# Side chains at the interface of a GreA minibinder

An arginine, flanked by glutamates and lying near a patch of alanines, marked our site on the transcription elongation factor GreA from the Parcubacteria group. Facing it was a helical minibinder of 77 residues. Every structure and effect on binding here was a prediction model's guess, presumably a reasonable one, and none was measured.

The target sequence: MGNQYFSKEGLEKLKEELQHRTDVLRPEIAQRIKEAKEQGDLTENAEFDAAKEAQSMNEGRIEGIRKILESAVIIKEGGAKHNIVGIGCTVEVESSGKRKKFVIVGVTESDPSKGLISNESPIGKALLGRKKGDVIKVSTPKGEMEYKIIDIK

The starting binder: GEPSEEEFKEILRRAIRERNRELRRELDRKLEENGIYGGGPERAEEYYIEFLLRMMEFYREFRERLRRWRERMRRRQ

Folding the sequences together gives this model.
Amino acid sequence: MGNQYFSKEGLEKLKEELQHRTDVLRPEIAQRIKEAKEQGDLTENAEFDAAKEAQSMNEGRIEGIRKILESAVIIKEGGAKHNIVGIGCTVEVESSGKRKKFVIVGVTESDPSKGLISNESPIGKALLGRKKGDVIKVSTPKGEMEYKIIDIK
Amino acid sequence: GEPSEEEFKEILRRAIRERNRELRRELDRKLEENGIYGGGPERAEEYYIEFLLRMMEFYREFRERLRRWRERMRRRQ
């Protein structure tokens, strides 16, 4: 896989998530597994199964974040360098005859309703590394969408 | 009067099922948005673990309600 690109702020928030999951959620989930084993009267196996599933997912995310941090590339300045889409860029695209602007941000800064799309979203991933004039296709739940990159700032 | 212990448990089980359905609908909405704008599989997993944590907190709350109800019933006898 290629490098993962982050703003400094995005990387710090990912580190904060890792710490929270390791120091807070992991012990909390372990305690809830213990409680579910001891107190199954109302929920029988459902609470235990949910707690075990939460444990599996939390551990998987912890491992995933560690791998991301090992390969993270920090971009210190926003905007385009060498006319290539990067984190912090404002990208203008055309789709179906309509122009749209997106700002590529880290996961924790994402707000799609304001045009702040995650570098980890399908459209964000497809845009990273592209140049002005490129045409990309993105699979969405609504179908395949085609975007042409008009400008990068 | 007061319900039997088994009747009270069934009231709680019904409430648990209704709450779980509400939490599941919220999860499904977040997963749909994730397919358009979110962070791929890793973000989807984050939403799902949040869903599980909220379910477990709700189970803990209802267990506490049963415990308090039992204590109240013992004092009445």
């Amino acid at each position: 896989m290629g490098n993962q690109y982050f703003s400094k702020e995005g990387l710090e928030k990912l580190k904060e998530e890792l710490q929270h999951r390791t120091d807070v959620l992991r012990p909390e989930i372990a305690q809830r597994i213990k409680e579910a084993k001891e107190q199954g009267d109302l929920t029988e196996n459902a609470e235990f199964d949910a707690a075990k599933e939460a444990q599996s997912m939390n551990e998987g995310r912890i491992e995933g974040i560690r791998k991301i941090l090992e390969s993270a590339v920090i971009i210190k300045e926003g905007g385009a360098k060498h006319n290539i889409v990067g984190i912090g860029c404002t990208v203008e695209v055309e789709s179906s005859g309509k122009r749209k602007k997106f700002v590529i941000v880290g996961v924790t800064e994402s707000d799609p309703s304001k045009g702040l799309i995650s570098n980890e979203s399908p459209i964000g991933k497809a845009l990273l590394g592209r140049k002005k004039g490129d045409v990309i296709k993105v699979s969405t739940p609504k179908g395949e969408m085609e975007y042409k990159i008009i400008d990068i700032k | 009067g007061e319900p039997s212990e088994e009747e009270f448990k069934e009231i709680l089980r019904r409430a648990i099922r209704e709450r779980n359905r509400e939490l599941r609908r919220e999860l499904d909405r977040k997963l749909e948005e994730n397919g358009i704008y979110g962070g791929g599989p890793e973000r989807a997993e984050e939403y799902y673990i949040e869903f599980l944590l909220r379910m477990m907190e709700f189970y803990r709350e209802f267990r506490e309600r049963l415990r308090r109800w039992r204590e109240r019933m013992r004092r009445r006898q």

Each mutant was made from, and compared with, the best binder so far, which we'll call the template. Substitutions were always in the binder.

## 1. M56L

Met56, on the binder's second helix, lay against that arginine, the target's Arg32, and against Ala50 and Ala51. With leucine there, the mutant ranked far better and became the template. Leu56 kept those partners, reached the target's Glu47 and made a backbone hydrogen bond to Arg32. A compact, branched hydrophobic side chain probably suited the alanine patch better than flexible methionine.

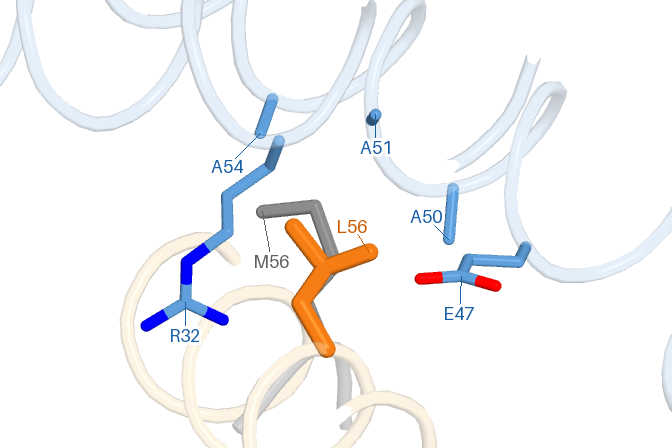
M56L is shown with the old side chain gray, the new one orange, and target residues Arg32, Glu47, Ala50, Ala51 and Ala54 blue. Dashes in these pictures mark polar contacts in a single prediction; the text counts only contacts that most of the models share.

## 2. Y48D

The binder's Tyr48 rested on the target's Glu53 and Met57, hydrogen bonding to the glutamate. Predicted affinity was far lower with aspartate. The binder shifted, Asp48 held only Met57, and Leu56 lost the target's Glu47. A negative charge near Glu53 was a likely cause.

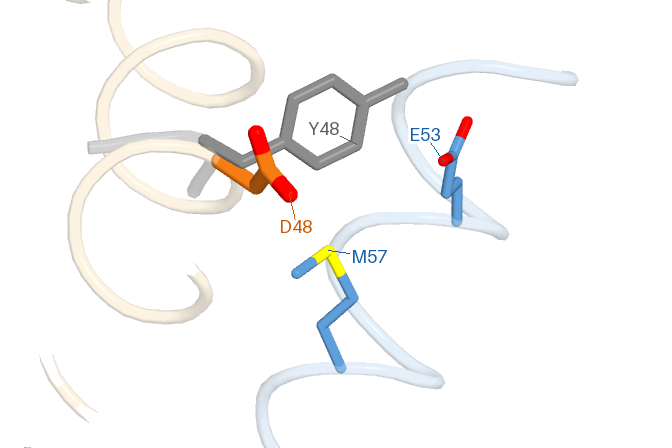
Y48D appears beside the target's Glu53 and Met57.

## 3. L56N

The template's Leu56 contacted the target's Arg32, Glu47, Ala50 and Ala51. Asparagine was expected to hurt greatly. It only grazed Arg32 and Glu47, while the binder's Arg63 lost the target's Glu35 and Gln39. Since asparagine is roughly leucine's size, polarity was the likelier problem.

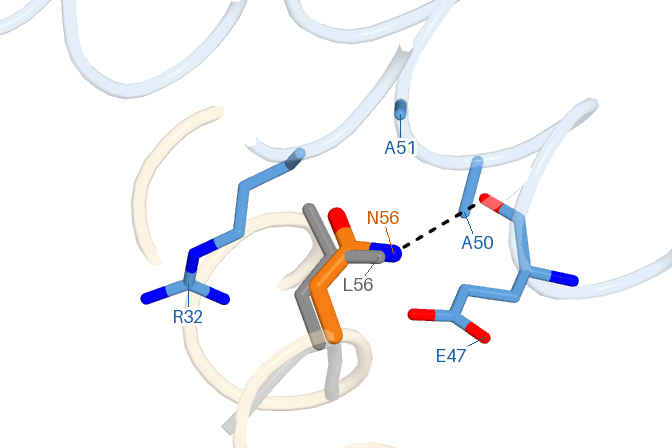
L56N is drawn with the target's Arg32, Glu47, Ala50 and Ala51, the old binder overlaid on the new pose.

## 4. G35R, Y37F, Y48K and I49L

In the template, Gly35 and Tyr37 had no steady partners, Tyr48 met the target's Glu53 and Met57, and Ile49 met its Asn58. This mutant ranked better, and all four substitutions were carried forward.

Phe37 settled among the target's Phe102, Pro112, Ile117 and Ile123, with a main-chain hydrogen bond to Ser118. Arg35 brushed the target's Pro122, Lys48 kept Met57, and Leu49 lay on Ala54. Burying the phenyl ring may have helped, but no substitution could be credited alone.

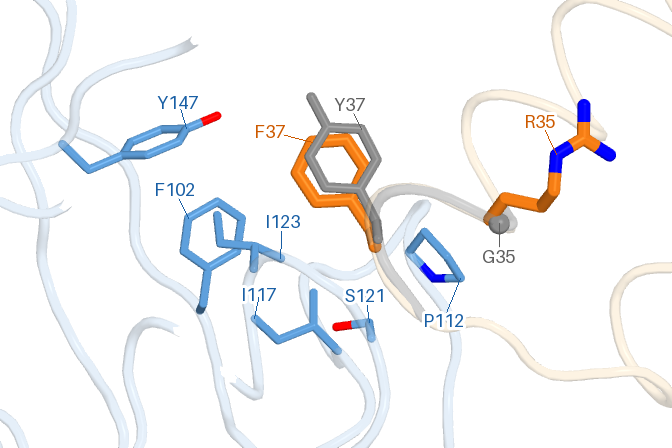
Y37F and G35R appear near the target's Phe102, Pro112, Ile117 and Ile123, the old binder overlaid on the new pose.

## 5. L49G

The binder's Leu49 sat on the target's Ala54. Removing its side chain lowered predicted affinity. Gly49 scarcely reached the target's Met57, and although Leu53 gained the target's Leu25, Leu56 lost Glu47. Glycine probably left a gap, and may also have loosened the helix.

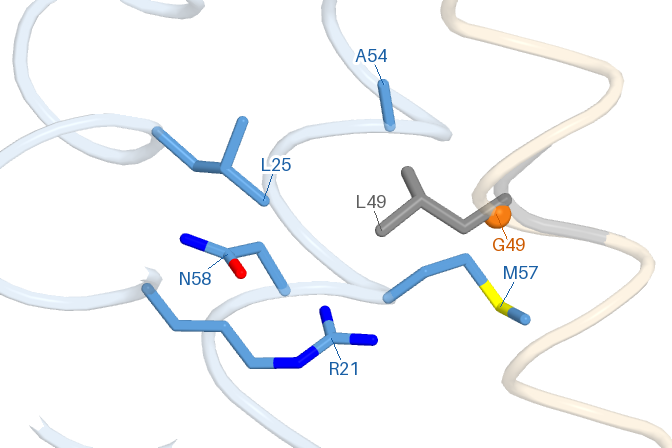
L49G faces the target's Leu25, Ala54, Met57 and Asn58.

## 6. E57Q

The binder's Glu57 formed a salt bridge with the target's Arg32. Glutamine ranked about the same, so the template stood. A hydrogen bond to Arg32 replaced the bridge, suggesting that a neutral polar partner was enough.

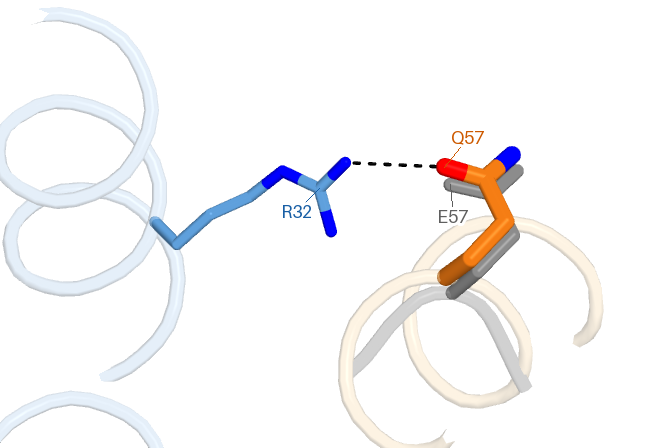
E57Q is shown with the target's Arg32.

## 7. I36V

Ile36, on the binder's first helix, leaned on the target's Thr140. Valine was expected to make little difference and was not kept. It only skimmed the target's Ile123, so the threonine contact apparently mattered little.

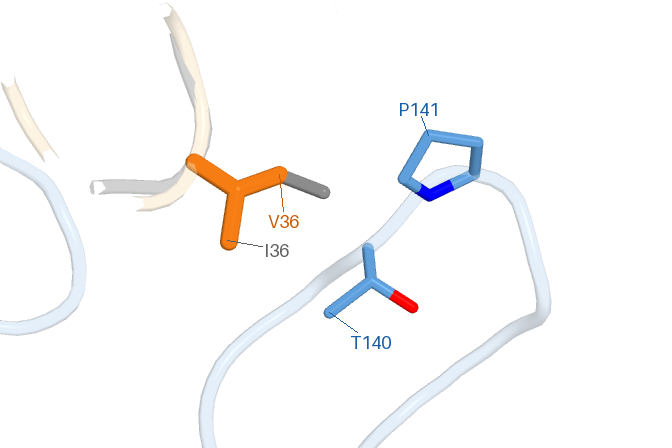
I36V appears with the target's Thr140 and Pro141.

## 8. E46K and F62M

The binder's Glu46 sat near another acid, the target's Glu17, while Phe62 just reached the target's Leu42. Predicted affinity was higher, and both substitutions entered the template.

Lys46 formed a salt bridge with Glu17, whereas Met62 still only brushed Leu42. The binder's Glu45 also gained a bridge to the target's Arg21, though it came close to Glu17. Turning repulsion into attraction was the natural explanation, but the lysine was never tested alone.

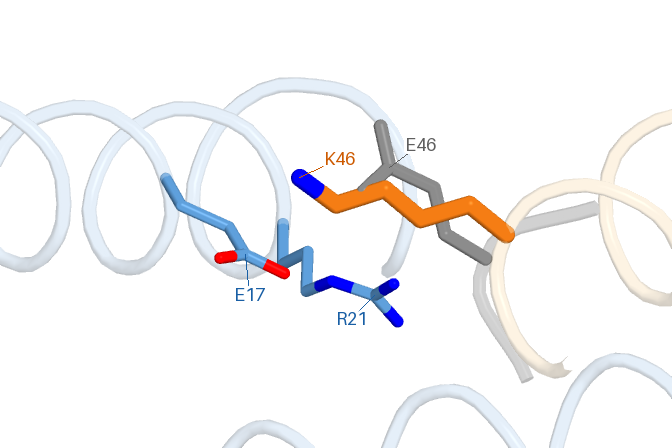
E46K faces the target's Glu17 and Arg21.

## 9. R13N, G38T, E42D and R43Y

The binder's Arg13 hydrogen bonded to the target's backbone at Asp41 and Leu42, Gly38 grazed Ser110, Glu42 bridged to Arg61, and Arg43 had no steady partner. Together, the substitutions were expected to hurt. Asn13 moved to the target's Thr43 and Thr38 met Pro112, but Asp42 and Tyr43 held nothing steadily. The shorter acid's loss of Arg61 may have contributed, as may the binder's Tyr59 leaving Thr43.

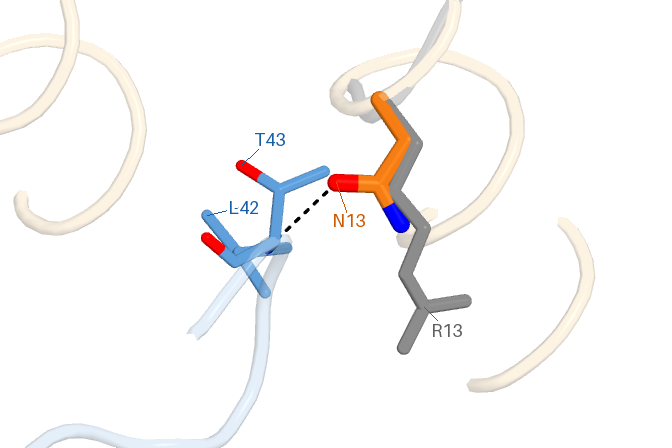
R13N is drawn with the target's Leu42 and Thr43, the old binder overlaid on the new pose.

## 10. G38L, E42W, E45V and K48W

Here the binder's Gly38 skimmed the target's Ser110, Glu42 and Glu45 bridged to its Arg61 and Arg21 respectively, and Lys48 lay on its Met57. The mutant ranked far worse. It could not be placed reliably on the target, so no contacts explained the result. Exchanging two arginine partners for hydrophobic residues was one plausible cause.

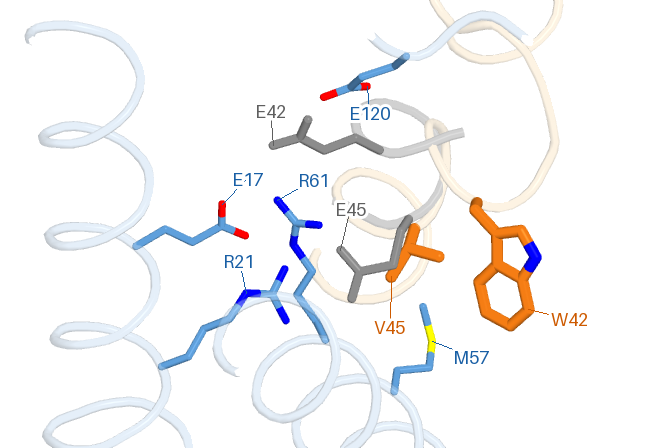
E45V and E42W appear near the target's Arg21, Met57 and Arg61, the mutant overlaid on the template's pose.

## 11. R13W, L52Y, M62W and R63E

The binder's Arg13 and Met62 met the target's loop around Leu42. Leu52 covered the target's Ala50, Glu53 and Ala54, and Arg63 bridged to its Glu35 and Glu47. Predicted affinity fell steeply.

Trp62 rested on Leu42, but the binder's Leu12 and Ile16 left it, and Trp13 found no steady partner. Tyr52 traded Ala54 for the target's Met57, and Glu63 lost both bridges. Putting an acid near two glutamates looked costly, though the effects could not be separated.

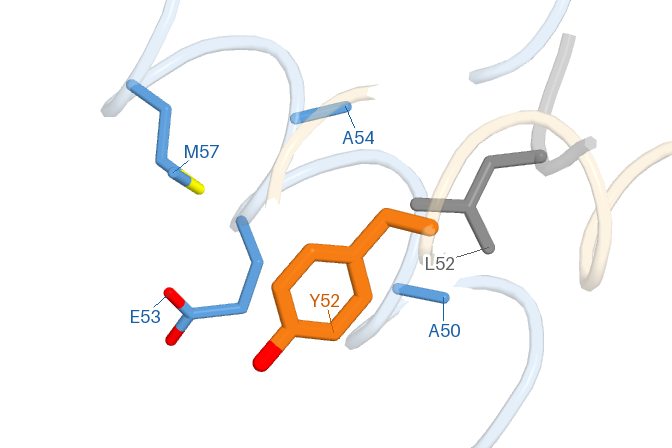
L52Y faces the target's Ala50, Glu53, Ala54 and Met57.

## 12. K9R

The binder's Lys9 paired with the target's Asp41 and lay against Leu42. Arginine left predicted affinity about level and was not adopted. It touched both only lightly, and Leu42 lost the binder's Ile16 while gaining its Leu66. This salt bridge seemed dispensable.

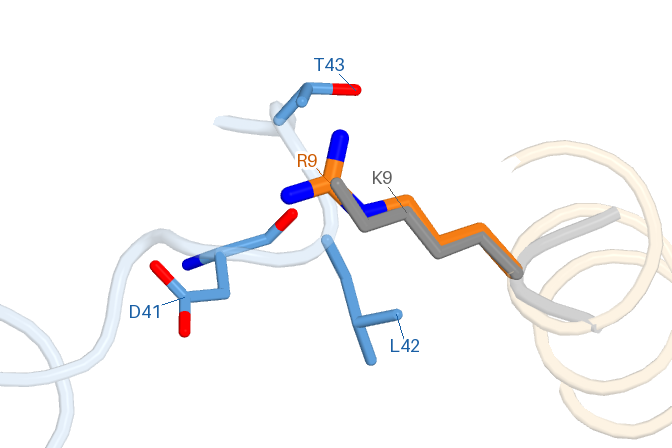
K9R is shown with the target's Asp41, Leu42 and Thr43, the old binder overlaid on the new pose.

## 13. K48Y and R70K

The binder's Lys48 rested on the target's Met57, and Arg70 bridged to its Asp41. The ranking hardly moved, and the template stayed. Tyr48 regained its hydrogen bond to the target's Glu53, while Lys70 made no lasting contact. Either gain and loss cancelled, or neither counted for much.

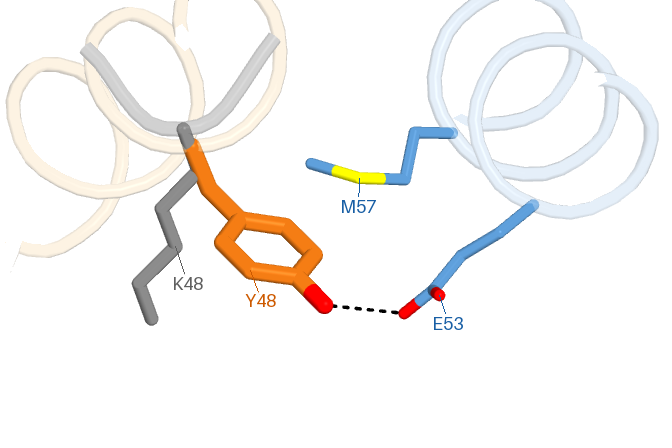
K48Y appears beside the target's Glu53 and Met57.

## 14. K9V, R13Y, G38S and L49W

The binder's Lys9 and Arg13 held the target's Asp41 and Leu42, Gly38 brushed its Ser110, and Leu49 covered its Ala54. This combination was expected to hurt badly. Trp49 spread across the target's Leu25, Ile29, Ala54, Met57 and Asn58, but Val9 and Tyr13 only grazed Leu42, and Ser38 hardly reached the target's Pro141. Crowding by tryptophan or a weaker hold on the loop could have been responsible.

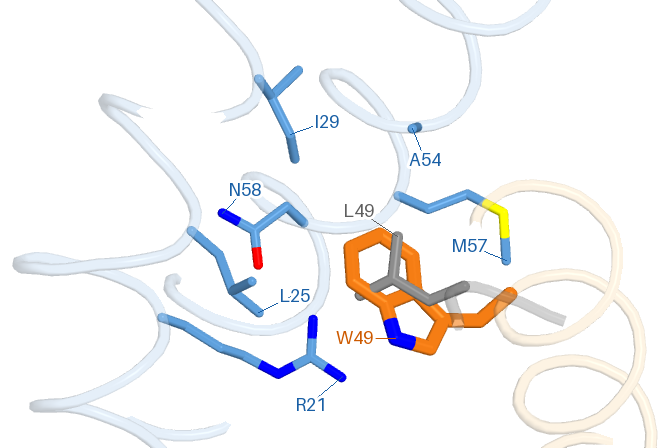
L49W is drawn among the target's Leu25, Ile29, Ala54, Met57 and Asn58.

## 15. L52K, L53Y, R60D and R63N

The binder's Leu52 lay on the alanine patch and Leu53 on the target's Ile29. Arg60 bridged to the target's Glu28 and Glu35, and Arg63 to Glu35 and Glu47. Predicted affinity was far lower, and no trustworthy arrangement of the complex emerged. Chemistry alone suggested two problems: a charge on the hydrophobic patch, and an acid facing glutamates that had lost their arginines.

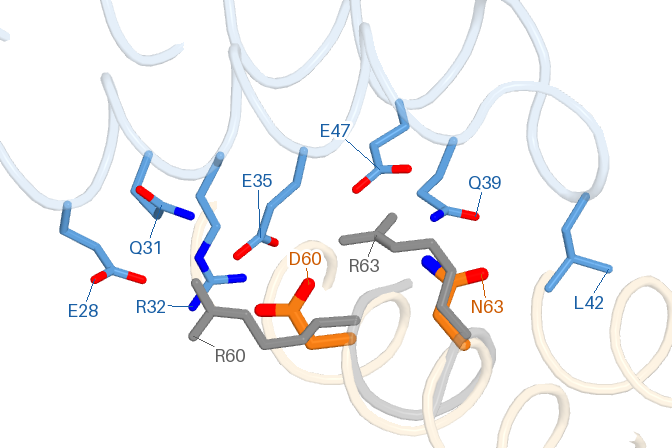
R63N and R60D appear near the target's Glu28, Arg32, Glu35 and Glu47, the mutant overlaid on the template's pose.

## 16. L56W

The binder's Leu56 sat against the target's Arg32, Ala50 and Ala51. Tryptophan ranked far worse. It reached further, to the target's Ile29 and Ala54, but the binder's Leu53 lost Ile29 and Arg60 lost its bridge to Glu35. The large ring apparently gained contact at its neighbours' expense.

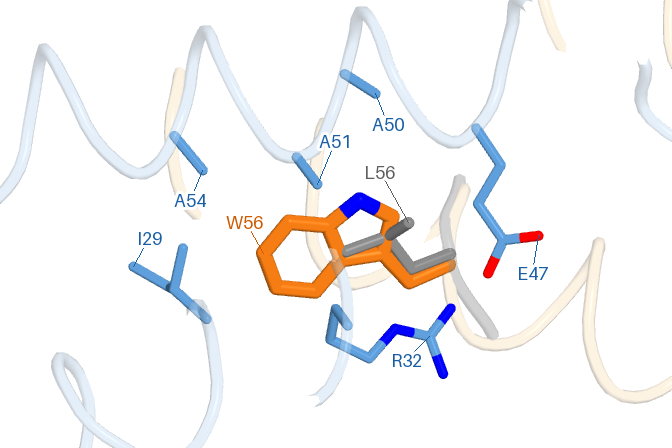
L56W is shown with the target's Ile29, Arg32, Ala50, Ala51 and Ala54, the old binder overlaid on the new pose.

## 17. Y59F

The binder's Tyr59 leaned on the target's Thr43 and Glu47. Removing its hydroxyl was expected neither to help nor to hurt, and tyrosine stayed. Phe59 kept both partners and added the target's Ala46, so the hydroxyl seemed unnecessary.

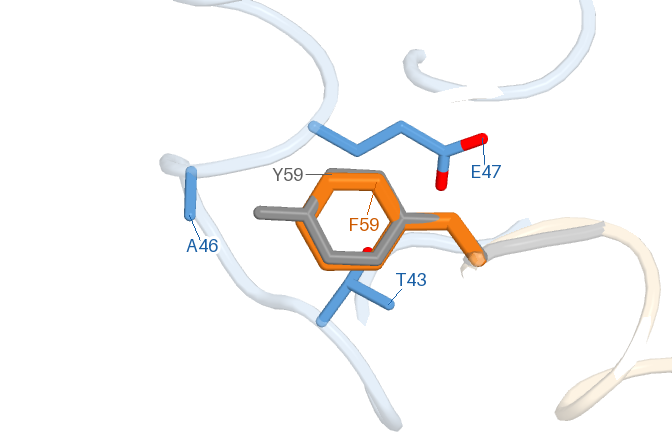
Y59F appears with the target's Thr43, Ala46 and Glu47, the old binder overlaid on the new pose.

## What GreA asked of a binder

The best design was mutant 8, carrying G35R, Y37F, E46K, Y48K, I49L, M56L and F62M. It ranked far better than the start, and its interface was predicted with confidence.

Its sequence: GEPSEEEFKEILRRAIRERNRELRRELDRKLEENRIFGGGPERAEKYKLEFLLRMLEFYREMRERLRRWRERMRRRQ

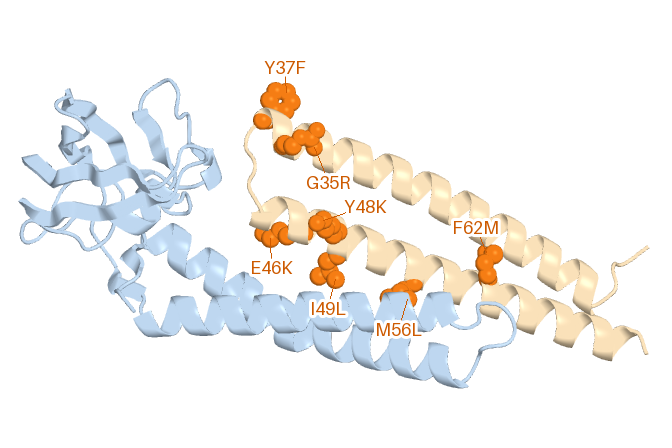
The whole complex is shown with the target pale blue, the binder pale orange, and side chains differing from the start as orange spheres.

So what did the predictions favor? Most clearly, they favored leucine at binder position 56, against the target's Arg32 and alanines, over flexible, polar or bulky alternatives. The binder's Leu49, Leu52 and Leu53 continued that hydrophobic face, and either tyrosine or phenylalanine served at 59. Phe37 arrived in a favored mutant, but its contacts were not among those of the final interface.

Around this core, the favored designs matched charges. The binder's Arg60 and Arg63 faced the target's Glu28, Glu35 and Glu47, its Glu42 and Glu45 faced Arg61 and Arg21, and its Lys46 faced Glu17. On the first helix, Leu12, Arg13 and Ile16 held the target's loop at Leu42. Support for these roles came from modelled contacts and combined substitutions, so it was less direct. Binder positions 9, 36 and 57 tolerated conservative changes.

The predictions argued against an acid at 48, glycine at 49, asparagine or tryptophan at 56 and, more tentatively, stripping several salt bridges at once.